# A nanobody against a YtkA-like domain-containing protein

The target is a YtkA-like domain-containing protein from Mucilaginibacter.

Target sequence: MKKLLFLLLALVAVGAKAQGLKGTIDLKDSVINRSIPFEVAAGAKNLKYAVRADLTNGEATLTFTDPKGKKAGGFTLSSKTKGGGSERSKVESSESTSTPVAGTWNLAIKTEKATGRITYDIEVIKP

Starting nanobody, numbered sequentially along the chain: QVQLQESGGGLVQPGGSLRLSCAASGTILGLRAMGWYRQAPGKERELVASIAGRSGVYYAESVEGRFTISRDNVKNTLYLQMNSLKPEDTAMYYCRDQSTFSWGQGTQVTVSS

A model of the two together, with the target as the first chain:
Amino acid sequence: MKKLLFLLLALVAVGAKAQGLKGTIDLKDSVINRSIPFEVAAGAKNLKYAVRADLTNGEATLTFTDPKGKKAGGFTLSSKTKGGGSERSKVESSESTSTPVAGTWNLAIKTEKATGRITYDIEVIKP
Amino acid sequence: QVQLQESGGGLVQPGGSLRLSCAASGTILGLRAMGWYRQAPGKERELVASIAGRSGVYYAESVEGRFTISRDNVKNTLYLQMNSLKPEDTAMYYCRDQSTFSWGQGTQVTVSS
């Protein structure tokens, strides 16, 4: 734990202080309902999140919710296979919020028989 | 129900420019995930560009640097600025709300000398 903490401090030693959470979700005809909470400390300078979603089939809904339960962002993406090809749906989205509400934020990812990949990158910039 | 109407297609010489428009009604575009697709004769329909949120854009490799997607939420309209057009860009162009399966009827772009 303490050595891991030193490693994390080294990763944010340049410029502004940051905490991050990244993930990649590979989907193959997948139905998922994933909740990804992350904490924003009081006095945080900025909250950034980036989402890339690339579907060749199915549906994905991403919802970003602040600590008060309000929707702060998100989208739904759908795709289906037709004949000898598919209707690819791809989005790369980024959002930035200065002086974000302190507390637990949540990224909810729900899919319906989805094939493709979702990546997310959440970063909190501290004072 | 989202209704989408494309316009701005036409015949243009290689190297020329066109601006496609997609007027939406029945919903507010806002920050929705929207895309431009194209289908050339005998080819599968392909995603050309998409926009979502305040600043999220994606471009297919074949058009990056030449095409620019944008939207005007006052006019509730999605745009595709197409510069440096090539014969390979010849296709029917469609706009789509990526959160549904709703499509417009398309606008033809033909690039030939």

All structures and effects described here are predictions from a structural model, plausible but untested by experiment.

## S50Q and A52Q

The first candidate carries S50Q and A52Q in the binder's CDR2, and the pair is predicted to be deleterious. Two small side chains give way to longer amides, which offer more hydrogen bonds but need more room. Neither the starting nanobody nor this candidate can be placed reliably on the target, so no contact explains the result. The starting design remains the parent sequence, the best so far, on which the next substitutions are made.

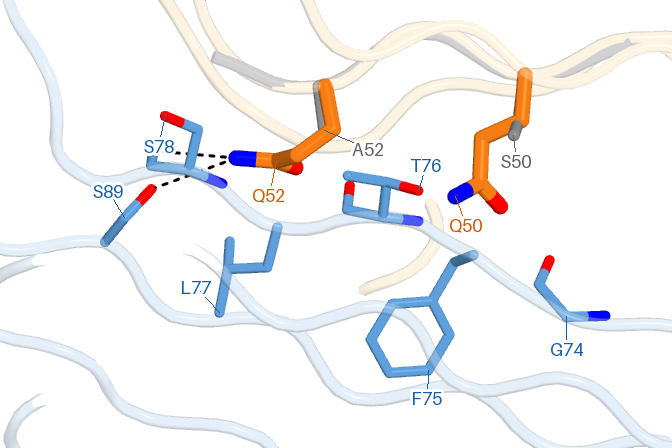
S50Q and A52Q near target F75, T76, L77, S78 and S89, with old side chains in gray, new ones in orange and target residues in blue. Here and below, any dashes link polar atoms that lie close in one sampled model; some don't hold up in repeat predictions, and the text doesn't count them.

## V57T and S99A

Combining V57T in CDR2 with S99A in CDR3 is predicted to be deleterious. The first substitution trades a methyl group for a hydroxyl with little change of shape, and the second removes a hydroxyl. The binding geometry is uncertain before and after, leaving the cause unknown. Neither is kept.

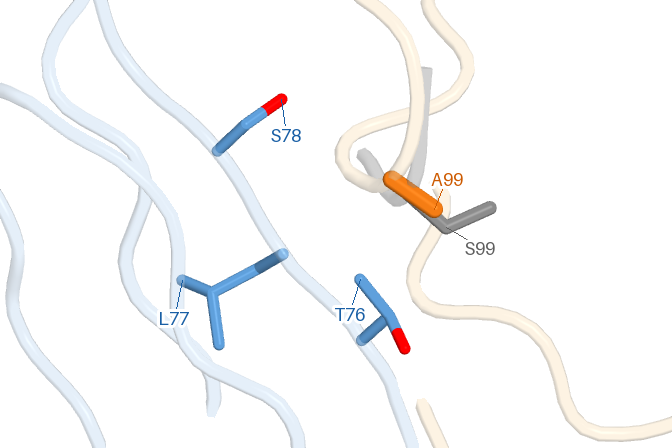
S99A beside target T76, L77 and S78.

## S99Y

On its own, the CDR3 substitution S99Y is predicted to be deleterious. Tyrosine retains a hydroxyl and adds a broad aromatic ring, a common source of contact area in antibody interfaces. Here the nanobody still finds no well-defined position, and the parent sequence stands.

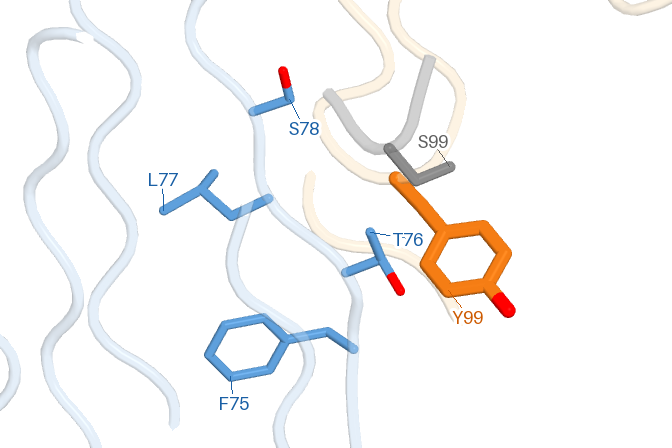
S99Y with target F75, T76, L77 and S78.

## S50N and T100G

This candidate pairs S50N in CDR2 with T100G in CDR3, and the predicted effect is deleterious. Asparagine enlarges a small polar side chain, while glycine gives the backbone more freedom than threonine allows. With no dependable complex to inspect, neither bulk nor flexibility can be singled out, and both substitutions are dropped.

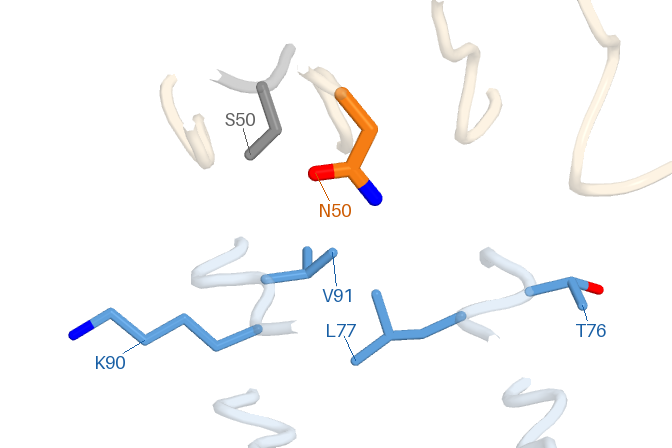
S50N with target T76, L77, K90 and V91.

## G56E

G56E, in CDR2, is predicted to be deleterious. Glutamate introduces a negative charge and restricts a backbone that glycine leaves free to turn. Either could matter, but the placement on the target remains unresolved. Glycine is retained.

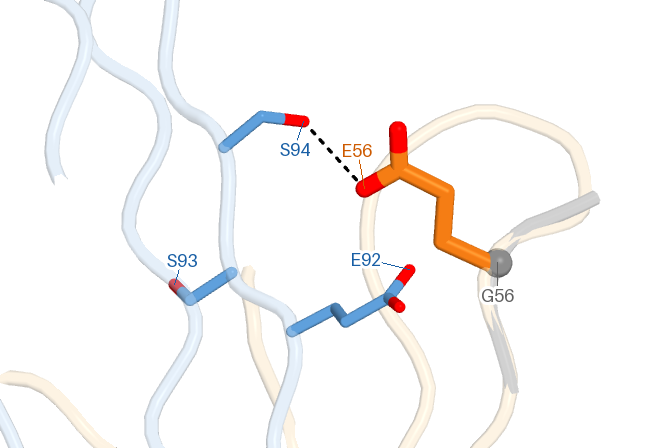
G56E near target E92, S93 and S94.

## A33I and R96Y

Together, A33I in CDR1 and R96Y in CDR3 are predicted to be deleterious. They add a branched aliphatic group and an aromatic ring while removing a positive charge. The extra nonpolar surface produces no trustworthy binding mode, and the candidate is set aside.

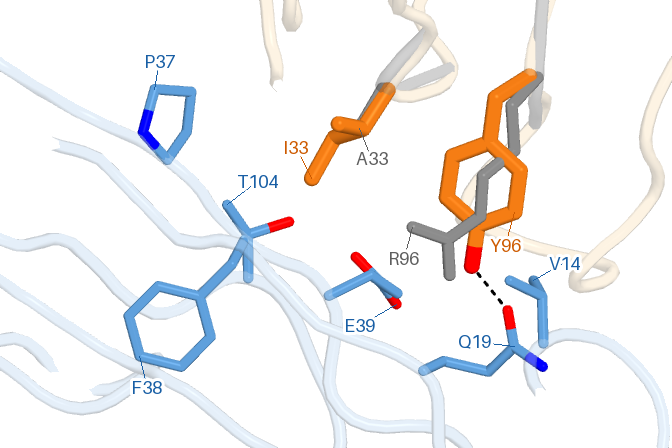
A33I and R96Y with target V14, Q19, P37, F38, E39 and T104.

## Y58A and R96Y

When R96Y is paired with Y58A in CDR2, the result is again predicted to be deleterious. One loop gains an aromatic ring as another loses one, and there are no reliable contacts to compare. Although both candidates containing R96Y fare worse, neither tests it alone. The starting design is still the parent sequence.

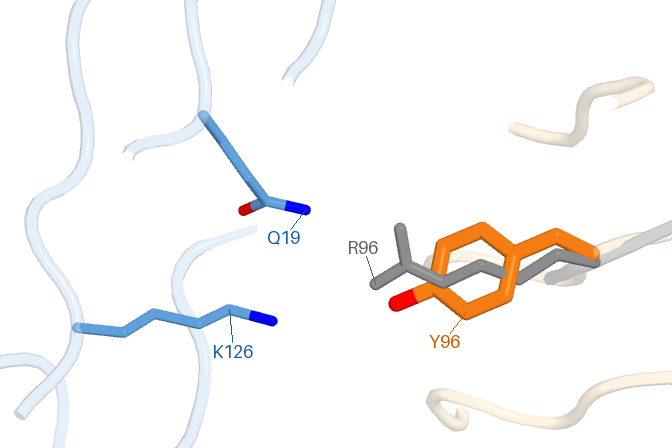
R96Y with target Q19 and K126.

## Q98M

The single substitution Q98M in CDR3 is predicted to be strongly beneficial. With glutamine, the nanobody has no settled position on the target. With methionine, a defined complex appears: binder M98 nestles against target L77, S89 and V91, and its backbone forms a hydrogen bond with the backbone of target S78.

These target residues lie in two strands, with L77 and V91 providing a small hydrophobic patch. Glutamine and methionine are similar in length, but an amide is costly to bury without hydrogen-bonding partners, whereas a flexible thioether sits comfortably against aliphatic groups. The likely explanation is that methionine anchors CDR3 across the two strands. This candidate becomes the parent sequence.

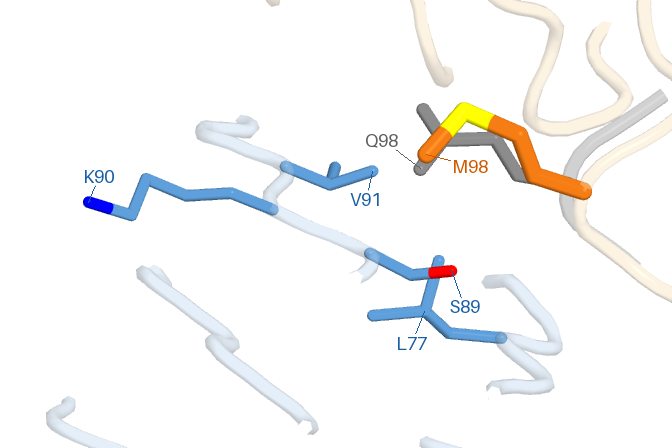
Q98M with target L77, S89, K90 and V91.

## S55H and V57R

Two CDR2 substitutions, S55H and V57R, are jointly predicted to be beneficial. In the parent sequence, binder S55 hydrogen-bonds to the backbone of target S94. H55 instead pairs its own backbone with that of target S94 and also rests against the residue. Binder position 57 makes the same main-chain hydrogen bond with target E92 as either valine or arginine.

The visible change is thus at position 55, where histidine may fit the target strand more closely. Arginine could complement the acidic target E92, but no salt bridge is seen, and the two contributions cannot be separated. Both are carried forward with M98.

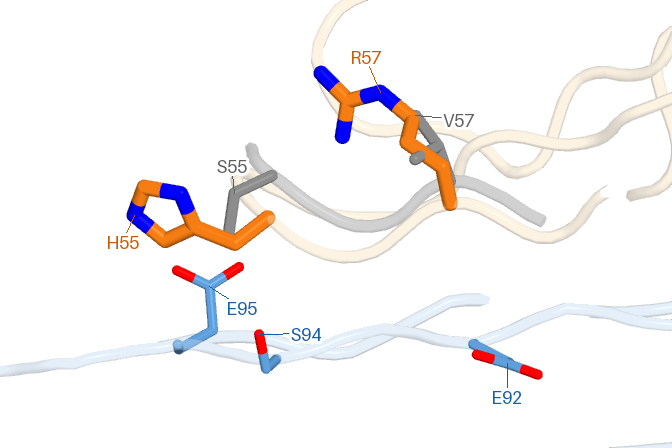
S55H and V57R alongside target E92, S94 and E95.

## L31G and S50R

L31G in CDR1 together with S50R in CDR2 is predicted to be strongly deleterious. Binder L31 has no persistent contact with the target, while binder S50 hydrogen-bonds to the backbone of target K90. After the substitutions, the complex is no longer well defined.

A serine that reaches the target's main chain probably has little space around it, so arginine may crowd the interface. Glycine could also loosen CDR1, since a residue can shape a loop without touching the target. Neither substitution is adopted.

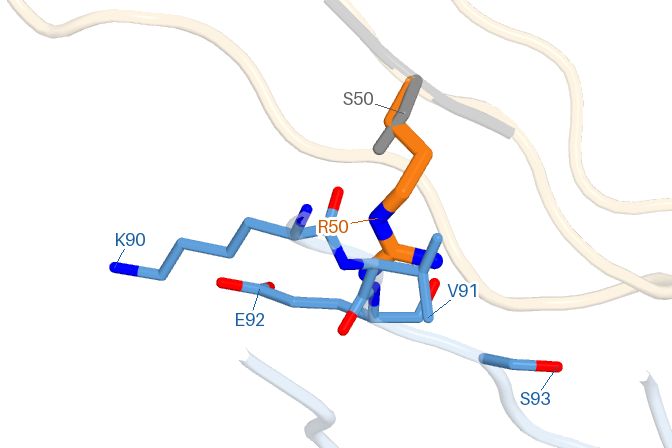
S50R with target K90, V91, E92 and S93.

## R57M and Y58R

The adjacent CDR2 substitutions R57M and Y58R are predicted to be highly deleterious. Beforehand, binder R57 pairs its backbone with target E92, and binder Y58 lies against target K90 and E92. The candidate has no reliable placement.

Methionine could in principle preserve a main-chain bond, so suspicion falls more on the loss of tyrosine. Its flat ring suits the methylene groups of lysine and glutamate, whereas arginine would bring a positive charge near target K90. This remains an inference from a double change, and the parent sequence is unaltered.

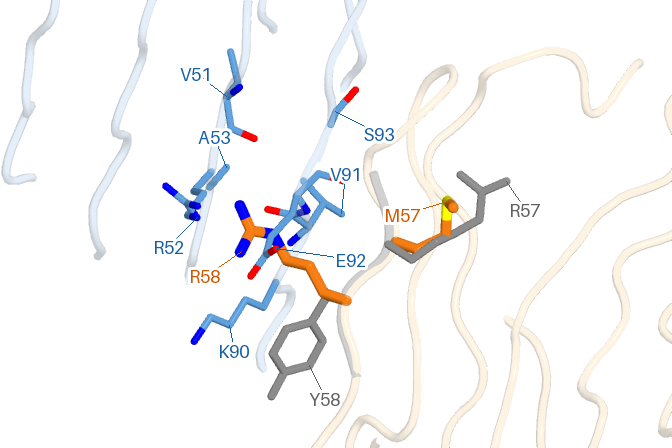
R57M and Y58R with target R52, K90, V91, E92 and S93.

## R96S and S99N

In CDR3, the combination of R96S and S99N is predicted to be beneficial. Binder R96 hydrogen-bonds to target S89 and to the backbone of target S78, and serine gives up these bonds without making a lasting contact of its own. Binder N99 does what S99 did, lying against target T76 and forming a backbone hydrogen bond to target S78.

The gains appear in the nanobody's framework. Binder E44 now hydrogen-bonds to target S86, and the backbone of binder R45 bonds to target S86 and to the backbone of target E87. Removing the long arginine may let this target loop settle against the framework, although a contribution from asparagine cannot be excluded. Losing a direct contact can evidently accompany a better predicted fit elsewhere. Both substitutions enter the parent sequence.

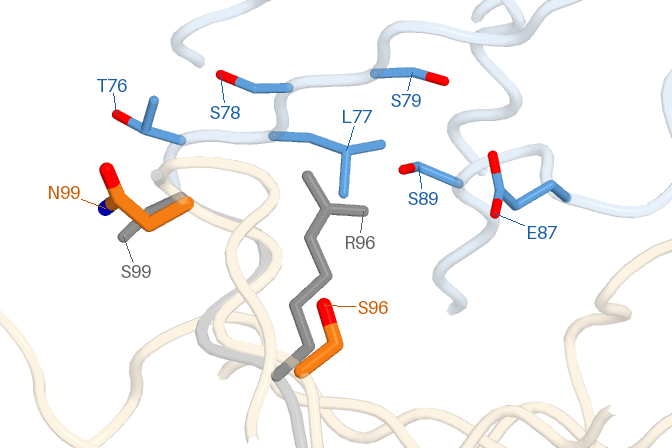
R96S and S99N with target T76, S78, E87 and S89.

## G53A and R54Y

For G53A with R54Y, both in CDR2, the predicted effect is strongly deleterious. Binder G53 only grazes target S93 and E95, but binder R54 holds target E95 through a salt bridge and a backbone hydrogen bond. The candidate loses its defined position on the target.

Tyrosine cannot replace the charge pairing, which is a plausible cause. Alanine may also disturb a turn that depends on glycine's flexibility. The parent sequence keeps G53 and R54.

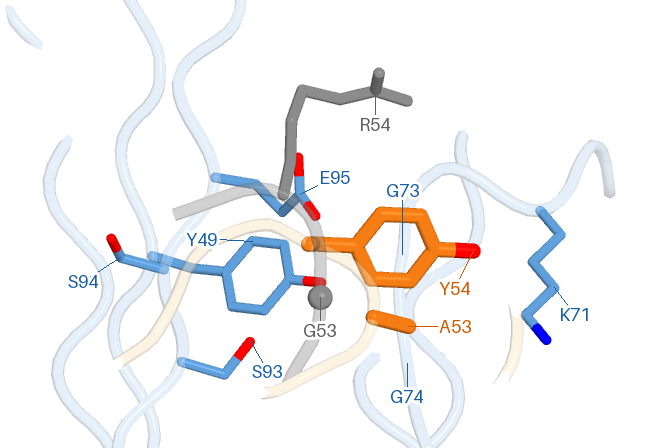
G53A and R54Y with target Y49, K71, S93, S94 and E95.

## S50T and F101L

S50T in CDR2 and F101L in CDR3 are together predicted to be strongly deleterious. Binder T50 preserves serine's hydrogen bond to the backbone of target K90. Binder L101 still touches target S78, S79 and K80, but it does not reach target E87 as phenylalanine does.

The framework also loses contacts with that loop. Binder E44 no longer bonds to target S86, and binder R45 loses both its backbone pairing and its packing with target E87. A main-chain bond between binder R57 and target E92, absent from the current parent sequence, returns but does not compensate. The aromatic ring may help to seat the target loop, though threonine's extra methyl could also shift the interface. Both substitutions, conservative as they look, are discarded.

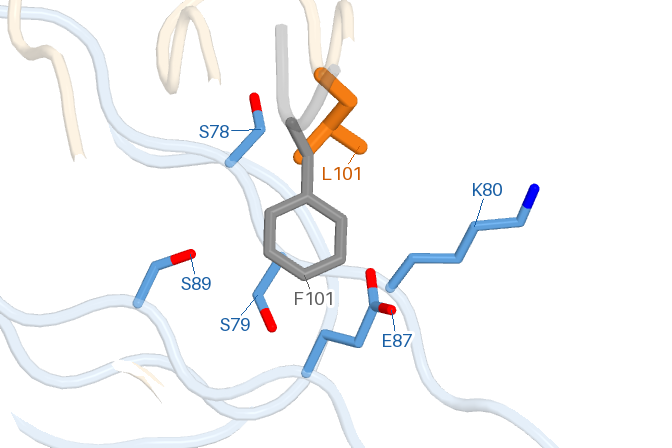
F101L with target S78, S79, K80, E87 and S89.

## R57K and N99H

The candidate bearing R57K in CDR2 and N99H in CDR3 is predicted to be highly deleterious. In the parent sequence, binder R57 makes only glancing contact with target E92, while binder N99 engages target T76 and S78. No dependable complex remains after the change.

Lysine preserves the charge at position 57, which suggests that the histidine ring may fit poorly beside the M98 anchor. The contacts do not settle the matter, and neither substitution is retained.

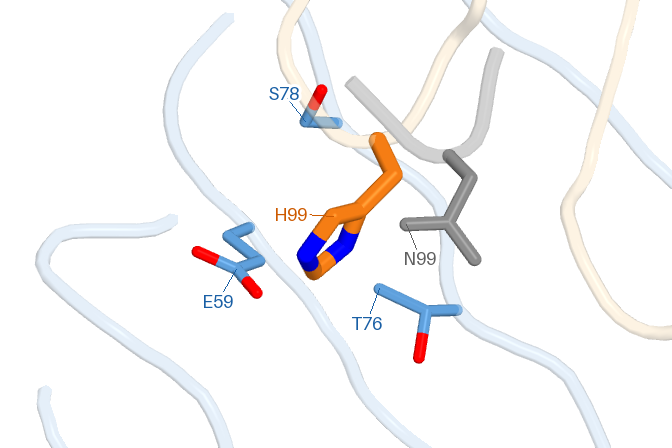
N99H with target E59, T76 and S78.

## R57P and M98Q

Introducing R57P in CDR2 along with the CDR3 reversion M98Q is predicted to be strongly deleterious. The reversion removes the methionine that lies against target L77, S89 and V91, and the binding mode becomes uncertain again, in keeping with the earlier effect of Q98M alone.

Proline may add to the damage. Although binder R57 only brushes target E92, proline lacks a backbone NH and could distort a segment that runs beside a target strand. The parent sequence stays as it is.

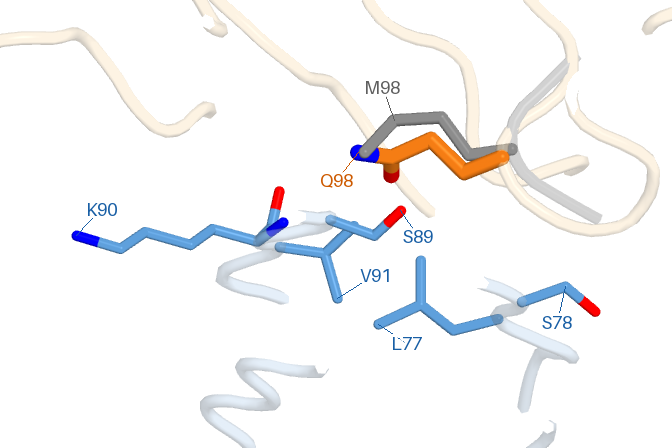
M98Q with target L77, S78, S89, K90 and V91.

## G53A and N99T

G53A in CDR2 combined with N99T in CDR3 is predicted to be strongly deleterious. The parent sequence has binder G53 at the edge of target S93 and E95, and binder N99 in contact with target T76 and S78. The candidate cannot be placed with any certainty.

Threonine branches close to the backbone and might alter CDR3 next to its anchor. Alternatively, alanine may strain CDR2, as both candidates containing G53A fare much worse. Neither substitution is tested alone, and neither is kept.

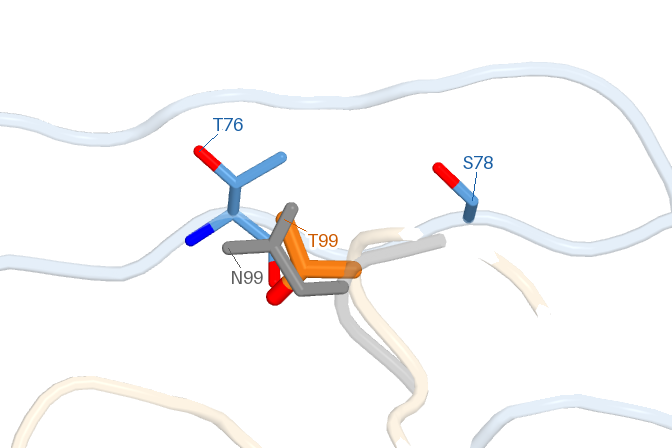
N99T beside target T76 and S78.

## What the target wants from a binder

The best design carries S55H, V57R, R96S, Q98M and S99N. It is predicted to be far better than the starting nanobody, and its interface is modelled with confidence.

Final sequence: QVQLQESGGGLVQPGGSLRLSCAASGTILGLRAMGWYRQAPGKERELVASIAGRHGRYYAESVEGRFTISRDNVKNTLYLQMNSLKPEDTAMYYCSDMNTFSWGQGTQVTVSS

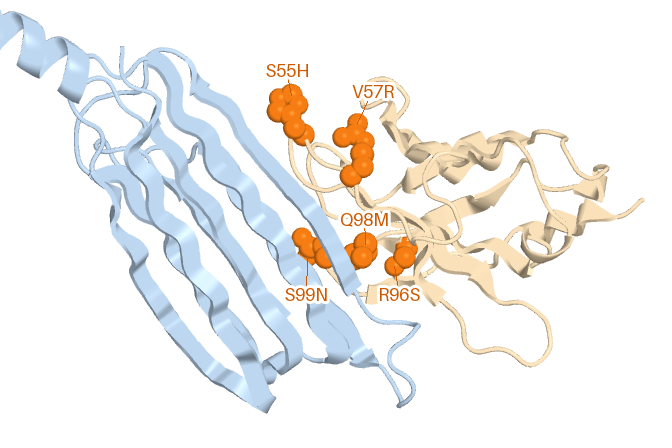
The whole final complex, with the target in pale blue, the binder in pale orange and the side chains that differ from the start as orange spheres.

The predictions favor a hydrophobic anchor surrounded by hydrogen bonds, many involving the main chain. The clearest preference is for methionine over glutamine at binder position 98, against target L77, S89 and V91. This is the only gain traced to a single substitution. Nearby, the favored design sets the aromatic binder F101 against target S78, S79, K80 and E87, and the compact, polar binder N99 against target T76.

In CDR2, the predictions favor a small serine at position 50 bonding to the backbone of target K90, a positive R54 opposite target E95, and an aromatic Y58 against target K90 and E92. Binder A52 fits against target F75 and V91, with the flexible G53 following it in the loop. Binder H55, which meets target S94, is favored jointly with R57. Support for these choices comes from modelled contacts and paired substitutions, so it is less direct.

The framework also carries the interface. Binder Y37, E44, R45, E46, L47 and W103 gather around the target loop from S86 to R88, with a salt bridge between binder R45 and target E87. Several of the hydrogen bonds here appear when a small serine at binder position 96 arrives together with N99.

The predictions disfavor glutamine at the anchor, as well as combinations that enlarge binder positions 50 or 53, remove the charge at 54, replace the aromatic rings at 58 or 101, or put histidine or threonine at 99. Even chemically similar replacements can carry a large predicted cost on this surface.